Scientist: How does a small protein grip a surface that mixes oily side chains, exposed backbone and charged groups, all of which must give up water to meet it? That is the problem at this site on a bacterial protein tyrosine phosphatase.

Target: MAERVRPRVLFLCTHNAGRSQMAMGYFAHLAGDRASVFSGGSEPAAQVNPAAVAAMAEVGIDIAHARPRRWTDAIVEAADVVVSMGCGDTCPYFPGKRYENWDLADPAGLGVDAVRPIRDDIERRVRVLLAELGLSPASG

Starting minibinder: MSEEEAEELIERIREELKRALEENGSVEDFDFDFSEYYYDNPEDYKVLKMRTLDLGDGVFVPVLLVEDKEGKLYIVLEDIMRRR

Predicted structure:
Amino acid sequence: MAERVRPRVLFLCTHNAGRSQMAMGYFAHLAGDRASVFSGGSEPAAQVNPAAVAAMAEVGIDIAHARPRRWTDAIVEAADVVVSMGCGDTCPYFPGKRYENWDLADPAGLGVDAVRPIRDDIERRVRVLLAELGLSPASG
Amino acid sequence: MSEEEAEELIERIREELKRALEENGSVEDFDFDFSEYYYDNPEDYKVLKMRTLDLGDGVFVPVLLVEDKEGKLYIVLEDIMRRR
Repeated sequence: MAERVRPRVLFLCTHNAGRSQMAMGYFAHLAGDRASVFSGGSEPAAQVNPAAVAAMAEVGIDIAHARPRRWTDAIVEAADVVVSMGCGDTCPYFPGKRYENWDLADPAGLGVDAVRPIRDDIERRVRVLLAELGLSPASG
Repeated sequence: MSEEEAEELIERIREELKRALEENGSVEDFDFDFSEYYYDNPEDYKVLKMRTLDLGDGVFVPVLLVEDKEGKLYIVLEDIMRRR
């Protein structure tokens, strides 16, 4: 992956209000400055999903001030790893990048109870990705 | 811009964000985000740096350093805060 440079990871979903924000929050929290992370949406919502904010607050991660934003070809081209979460085939493909698709339910319109399992699946997938990048939390 | 200049700018941004966090308790009051210009005209900008900054106390802020068609530099940031 990146040799001496921090890997650049991009999380995409449709609205950039739930899935990609939760993934970015977990990734940043767990990787710190050892990697770079951003997120975006193909059809950004007006605001972050309040149920996602509540669900992430339960695990100590504050995304309340997140602002959904459209991803661009430039940010996709800048990333080393691009993870799509339900935005389908809208993401441009550049050669030589790692692309993943995480098949996750859309939390839009759901209460916090229904968002929790989505949040937890995202954490698990983020931890797997970090291990694959050589960035998992070290035992010592 | 040279790699050294870009790294120096990133360090200045980190220092300014730390100061804003110390003074205001968050980075959302920091008027440093011009992402609206970037996302309004996406073909006009290049991403020069993509970095997550460690501000201490479990606070991490993803930032982008972007360049417009005229070579001017802009900073786009996300506000990620950790409850203590």

Colleague: Every structure and effect here is computed, and none rests on measured binding. Each design mutates the binder and is compared with the baseline, the best design so far.

Scientist: Take leucine 64 to tyrosine. In the binder's second strand, Leu64 rests against target Phe38 and Ile75. Would I regret ordering it?

Colleague: Probably; predicted binding gets much worse. No reliable complex emerges, perhaps because a rigid ring with a hydroxyl fits this oily patch poorly.

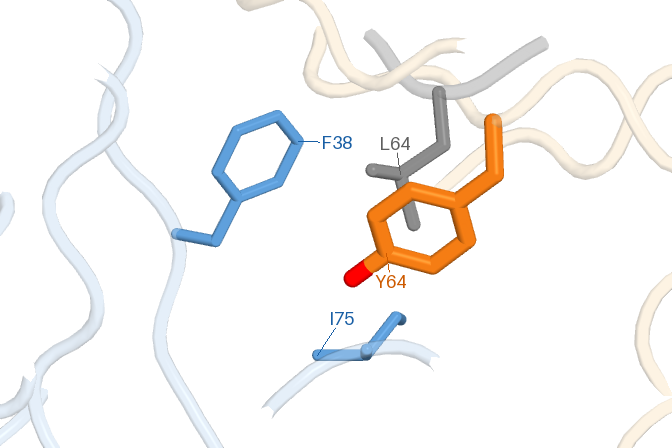
Leucine 64 to tyrosine near target Phe38 and Ile75, with the old side chain gray, the new one orange and target residues blue. Throughout, dashed lines are the polar contacts of just the one model drawn; the text follows the consensus of the predictions, so the two can differ.

Scientist: What about tyrosine 38 to isoleucine with arginine 51 to lysine? Binder Tyr38 lies against and hydrogen-bonds to target Thr72, while binder Arg51 touches the like-charged target Arg6. Gain or loss?

Colleague: Seemingly a large loss in predicted binding, with the binder's placement uncertain. Isoleucine cannot make that hydrogen bond and lysine keeps the positive charge, but either mutation could be responsible.

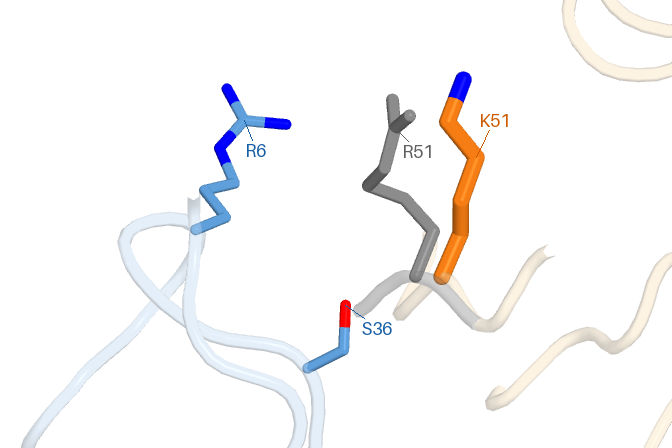
Arginine 51 to lysine, with target Arg6 and Ser36.

Scientist: Any binding penalty from leucine 64 to phenylalanine, at that contact with target Phe38 and Ile75?

Colleague: Yes, a predicted penalty, though milder than tyrosine's. The arrangement is again uncertain. Since both rings do worse, I suspect shape matters as well as polarity.

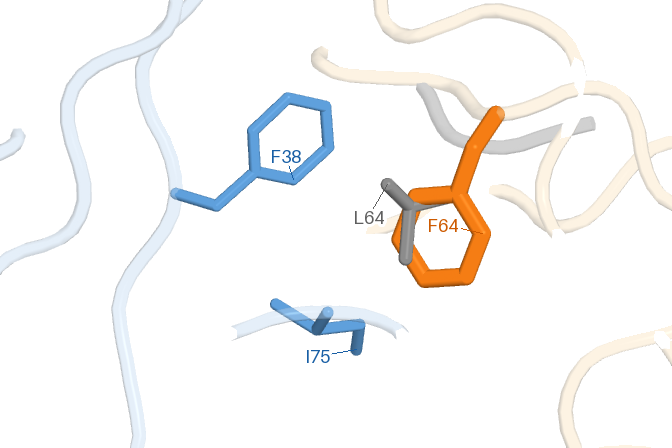
Leucine 64 to phenylalanine, with target Phe38 and Ile75.

Scientist: In the binder's second helix, Tyr39 leans on target Arg69 and Thr72. Does tyrosine 39 to arginine lose or gain affinity?

Colleague: It loses much predicted affinity and has no dependable docking. It probably suffers from trading a flat packing surface for a positive charge beside target Arg69.

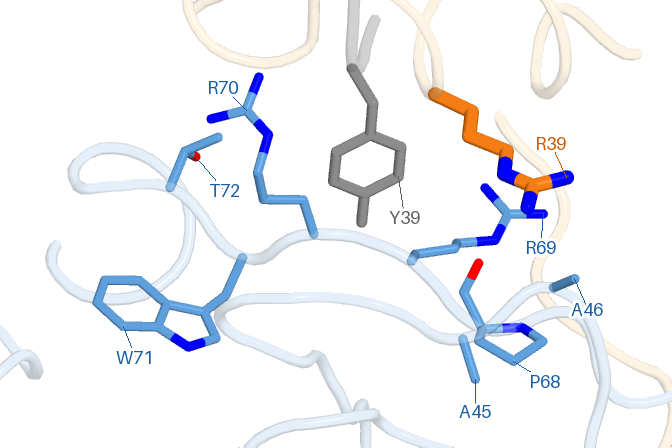
Tyrosine 39 to arginine, with target residues including Arg69 and Thr72.

Scientist: Thr52, in the binder's first strand, hydrogen-bonds to the backbone of target Val37. Is threonine 52 to methionine an order I'd regret?

Colleague: Probably; modelled binding falls sharply, and no convincing complex forms. Methionine is longer and lacks the hydroxyl, which may leave that backbone without a partner.

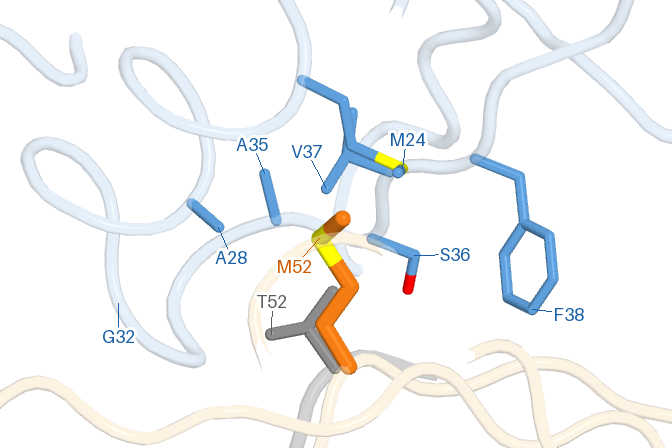
Threonine 52 to methionine, laid onto the earlier design's pose, near target Ser36, Val37 and Phe38.

Scientist: Consider aspartate 33 to proline with threonine 52 to proline. Binder Asp33 has no lasting target contact, and Thr52 has that backbone bond. Gain or loss?

Colleague: A large predicted loss, with no trustworthy placement. Proline lacks a backbone NH and could disturb the helix at 33, the strand at 52, or both.

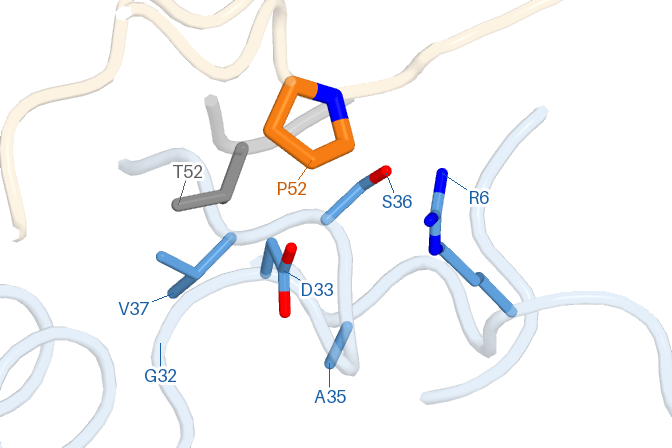
Threonine 52 to proline, with target residues including Ser36 and Val37.

Scientist: Pro62, in the binder's second strand, sits against target Phe38. Any penalty from proline 62 to asparagine?

Colleague: None; it's a large predicted bonus and becomes the baseline. Asn62 keeps the contact with target Phe38 and hydrogen-bonds to the backbone of target Val37. Binder Thr52 also gains a backbone bond with target Ser36. The small amide probably satisfies exposed backbone, and removing proline may ease the strand.

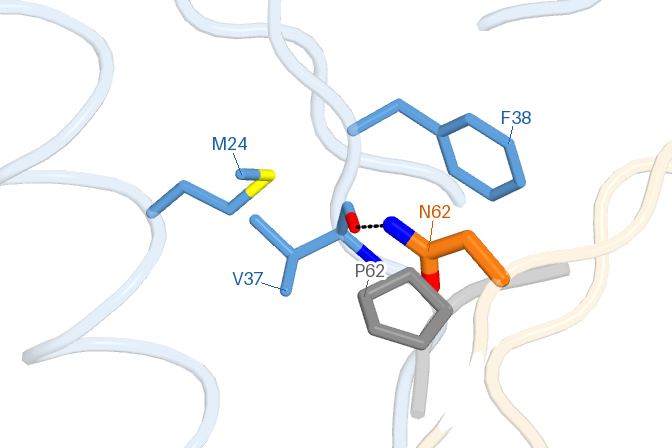
Proline 62 to asparagine, with target Met24, Val37 and Phe38.

Scientist: Take asparagine 62 to histidine with glutamate 78 to tyrosine. Besides those Asn62 contacts, binder Glu78 touches target Phe38 and forms a salt bridge with target Arg69. Does affinity fall or rise?

Colleague: Predicted affinity falls steeply, and the docking is unreliable. Tyrosine cannot keep the salt bridge, and histidine may misplace the hydrogen bond, but their effects are inseparable here.

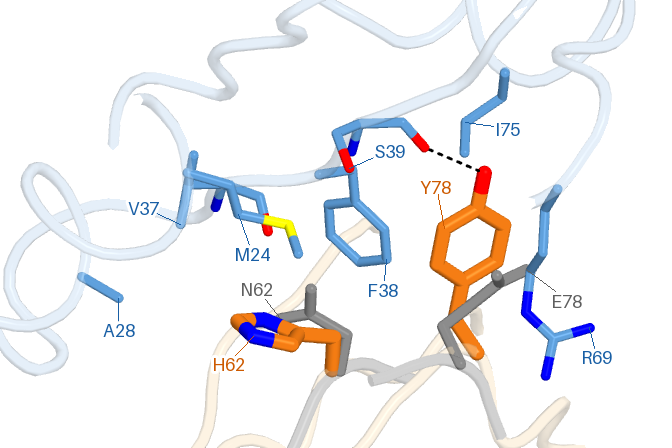
Asparagine 62 to histidine and glutamate 78 to tyrosine, with target residues including Val37, Phe38 and Arg69.

Scientist: Would I regret tyrosine 38 to lysine with leucine 64 to valine? The originals meet target Thr72 and the target's Phe38–Ile75 patch, respectively.

Colleague: Probably; computed binding is far worse. Val64 still reaches its patch, but Lys38 finds no steady partner and binder Tyr39 leaves target Arg69. A loosened helix is plausible, although the smaller valine may contribute.

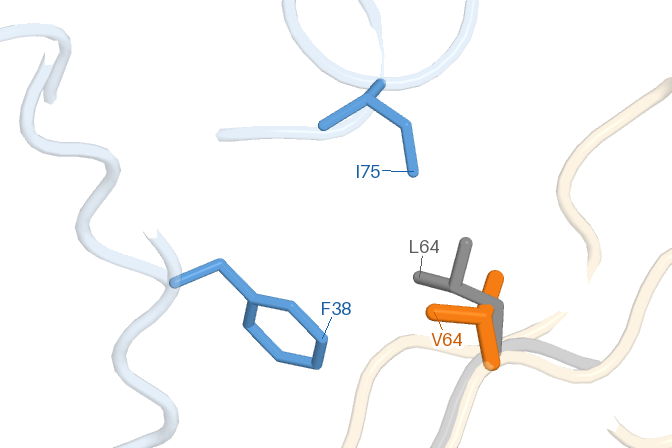
Leucine 64 to valine, with target Phe38 and Ile75.

Scientist: Is aspartate 33 to glutamate with lysine 49 to glutamate a gain or a loss? Neither binder residue steadily touches the target.

Colleague: Seemingly a gain in predicted binding, and both carry into the baseline. Glu33 stays unengaged, while Glu49 forms a salt bridge with target Arg8. Binder Glu7, Arg14 and Glu36 also pair with target Arg6, Asp33 and Arg67, respectively, though binder Thr52 leaves target Ser36. Better charge matching is a likely reason, but neither mutation appears alone.

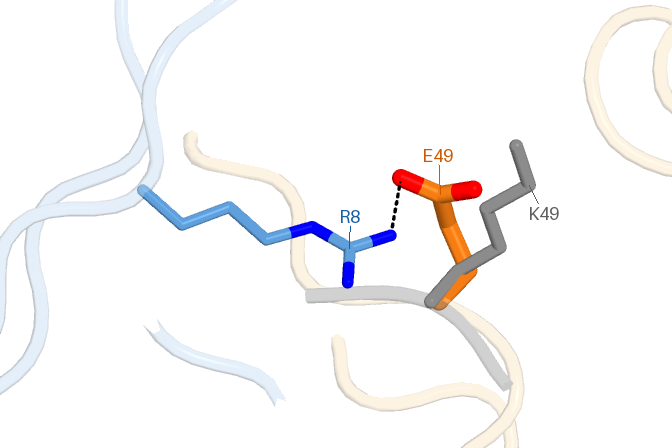
Lysine 49 to glutamate, with target Arg8.

Scientist: Any penalty from arginine 51 to lysine with glutamate 78 to lysine? Binder Arg51 touches target Arg6, and binder Glu78 pairs with target Arg69.

Colleague: Yes, a heavy predicted penalty, with no settled complex. Reversing the charge facing target Arg69 could be costly, though this pair cannot establish that.

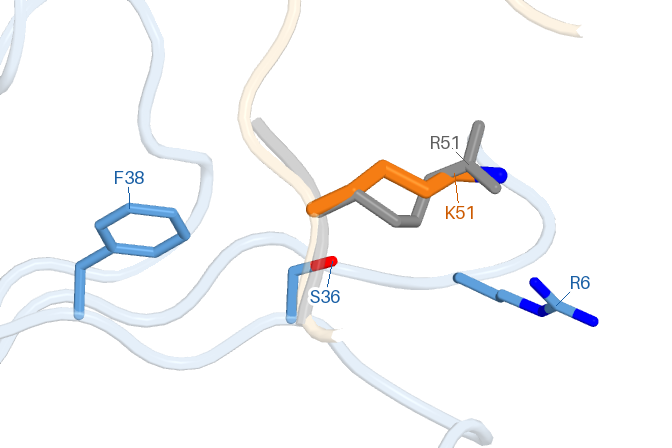
Arginine 51 to lysine, with target Arg6, Ser36 and Phe38.

Scientist: Binder Phe60, in the second strand, covers target Ala28 and Gly32. Does phenylalanine 60 to isoleucine lose or gain affinity?

Colleague: Neither; the prediction is about level, so the baseline keeps phenylalanine. Ile60 touches only target Ala28, suggesting that a smaller hydrophobic group suffices.

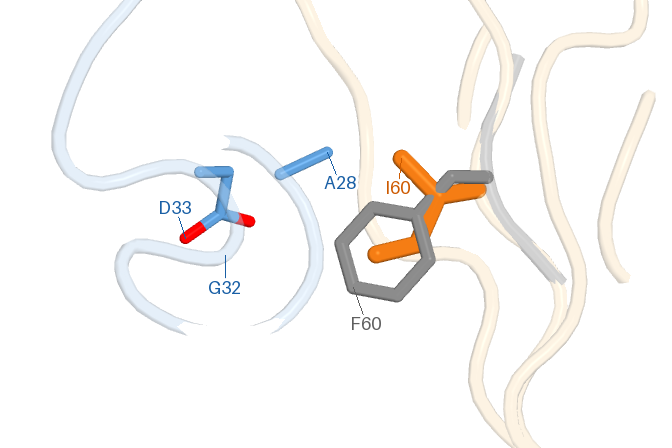
Phenylalanine 60 to isoleucine, with target Ala28, Gly32 and Asp33.

Scientist: Binder Glu36 pairs with target Arg67 and Arg69. Binder Met50 nestles against target Arg8, Phe38 and Ala78, with a backbone bond to target Ser36. Would I regret glutamate 36 to tyrosine with methionine 50 to isoleucine?

Colleague: Probably; predicted binding drops greatly. Tyr36 holds nothing steadily, Ile50 keeps only target Arg8 and Phe38, and binder Tyr38 leaves target Thr72. Lost charge pairing and shorter reach could both matter.

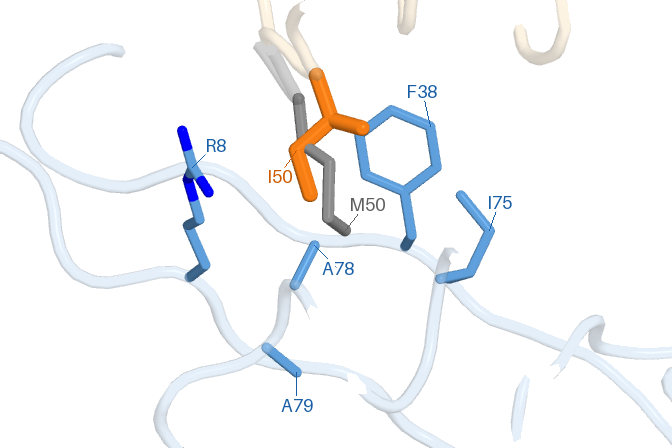
Methionine 50 to isoleucine, with target residues including Arg8, Phe38 and Ala78.

Scientist: Asp79, in the binder's third strand, only grazes target His65 and Ala66. Is aspartate 79 to serine a gain or a loss?

Colleague: A large predicted loss. Ser79 brushes target Met24, which hardly explains it. However, binder Glu78 loses target Arg69, and binder Ile80 and Met81 change contacts, so aspartate may help position the strand.

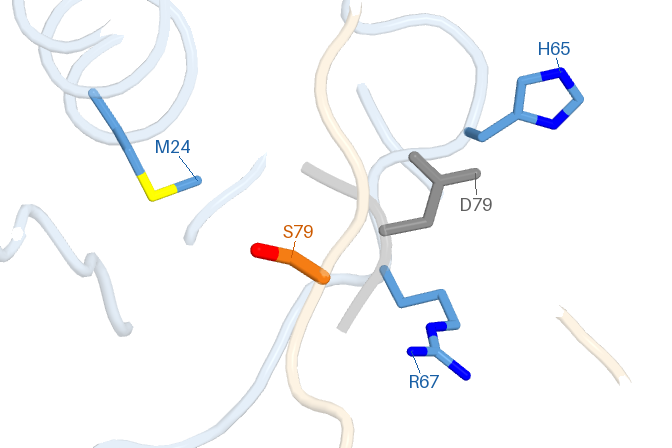
Aspartate 79 to serine, with target Met24, His65 and Arg67.

Scientist: Any penalty from methionine 50 to glutamine with threonine 52 to histidine? Both originals hold the target's strand around Ser36 to Phe38.

Colleague: Yes, a severe predicted penalty, without a credible docking. Glutamine brings polarity to an oily contact and histidine puts a ring where the hydroxyl was; either might hurt.

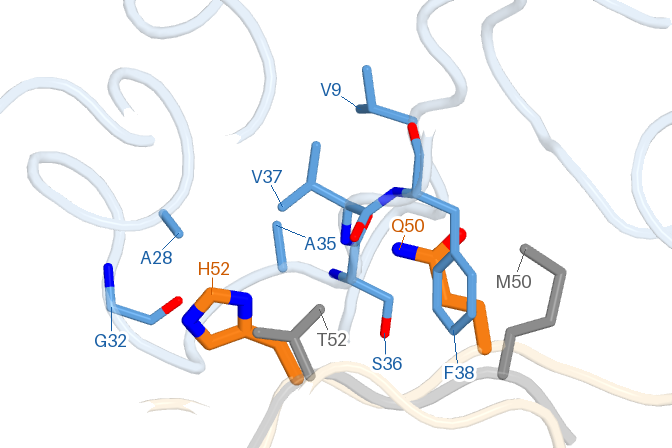
Methionine 50 to glutamine and threonine 52 to histidine, laid onto the earlier design's pose, near target Ser36, Val37 and Phe38.

Scientist: Binder Met81 lies across target Gly25, Ala28, His29 and Ile61. Does methionine 81 to leucine lose or gain affinity?

Colleague: It loses predicted affinity. Leu81 keeps target Gly25 and Ile61 and adds Ile63, but leaves Ala28 and His29. Binder Arg83 also loses its bond to the backbone of target His29. Methionine's flexible, unbranched chain may follow this surface better.

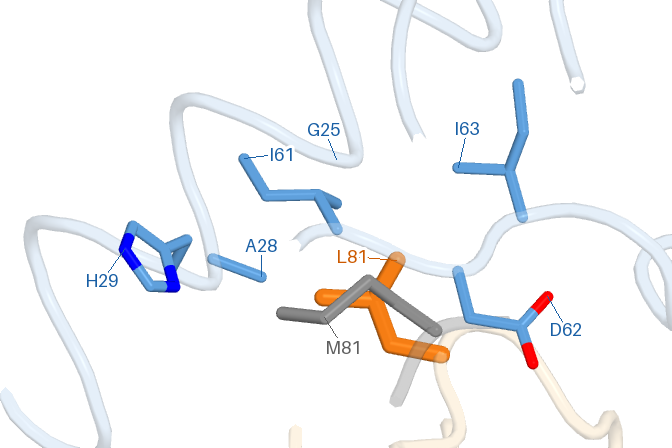
Methionine 81 to leucine, with target residues including Gly25, His29 and Ile61.

Scientist: Would I regret threonine 52 to valine, at the hydrogen bond to target Val37?

Colleague: Probably; modelled binding is much worse. Val52 merely skims target Asp33 and Val37. Valine has nearly threonine's shape, so this points to the hydroxyl, which every replacement tried here lacks.

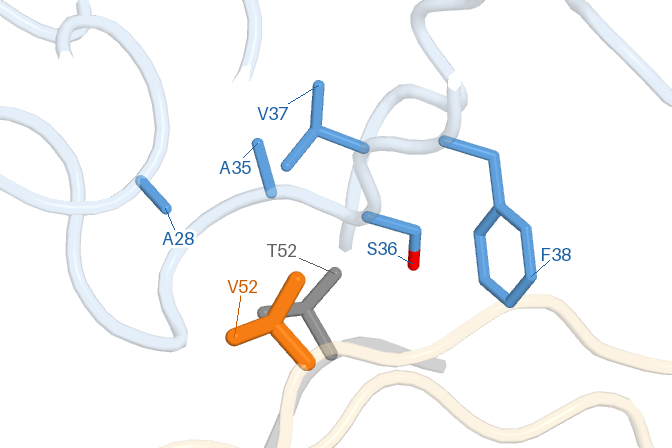
Threonine 52 to valine, with target residues including Ser36 and Val37.

Scientist: Consider tyrosine 39 to glutamate with arginine 84 to asparagine. Binder Tyr39 now contacts target Arg69, Thr72 and Ile75. Binder Arg84 pairs with target Asp62 and bonds backbone to backbone with target Gly60. Gain or loss?

Colleague: A large predicted loss. Glu39 forms a salt bridge with target Arg69, but the ring's packing disappears, as do binder Glu36's salt bridges. Asn84 only touches target Gly60. Position 39 may need its ring more than either charge, though the second mutation clouds that.

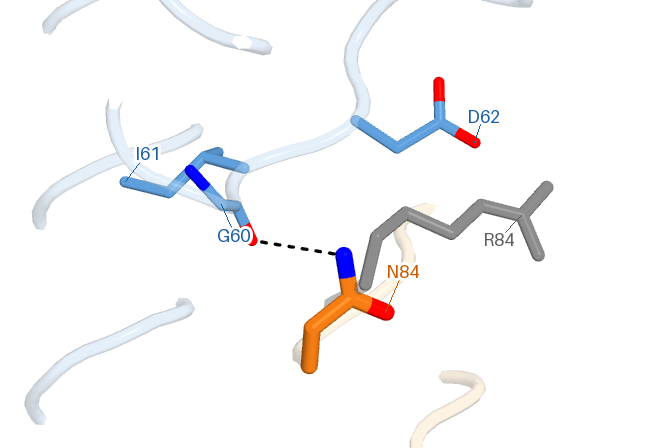
Arginine 84 to asparagine, with target Gly60, Ile61 and Asp62.

Scientist: Any penalty from glutamate 78 to lysine alone, where the glutamate pairs with target Arg69?

Colleague: Yes, a large predicted one. Lys78 lies against target Phe38 and Arg69 and hydrogen-bonds to the backbone of target Ser39, but the salt bridge is gone. Every variant removing this acid does badly, suggesting that its charge matters.

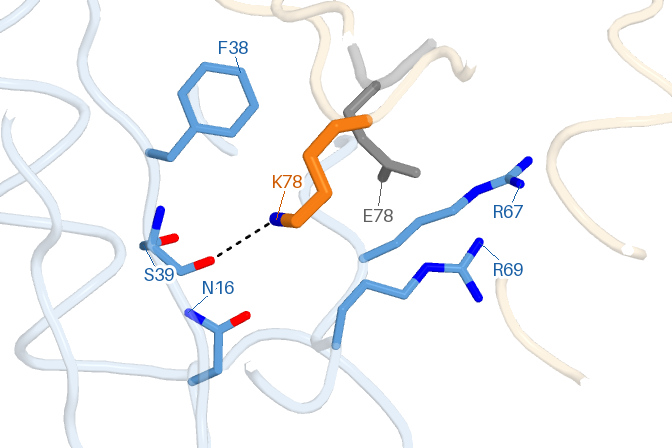
Glutamate 78 to lysine, with target residues including Phe38, Ser39 and Arg69.

Scientist: Which design is best overall?

Colleague: The one combining proline 62 to asparagine, aspartate 33 to glutamate and lysine 49 to glutamate. Its predicted binding is far better than the start's, with a confidently modelled interface.

Final minibinder: MSEEEAEELIERIREELKRALEENGSVEDFDFEFSEYYYDNPEDYKVLEMRTLDLGDGVFVNVLLVEDKEGKLYIVLEDIMRRR

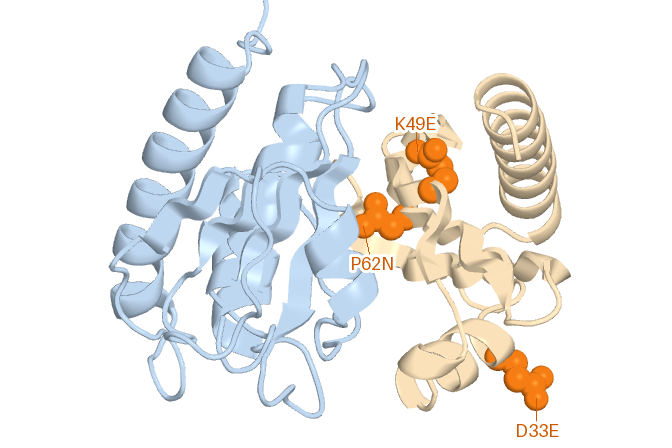
The final complex, with the target pale blue, the binder pale orange and side chains that differ from the start as orange spheres.

Scientist: So what does this target want from a binder?

Colleague: The predictions favor small polar side chains, binder Thr52 and Asn62, bonding to the backbone of target Val37. Around them they favor fitted hydrophobic groups: binder Met50 and Leu64 on target Phe38, and binder Met81 by target His29. Binder position 60 accepts phenylalanine or isoleucine. They also favor binder Tyr38 and Tyr39 against target Thr72, and acids at binder positions 36, 49 and 78 facing the target's arginines, though the evidence for 36, 38, 49 and 50 comes only from paired mutations.

They argue against rings at binder position 64, positive charge at 39 or 78, losing the hydroxyl at 52, and assuming that a lightly touching residue such as binder Asp79 is dispensable.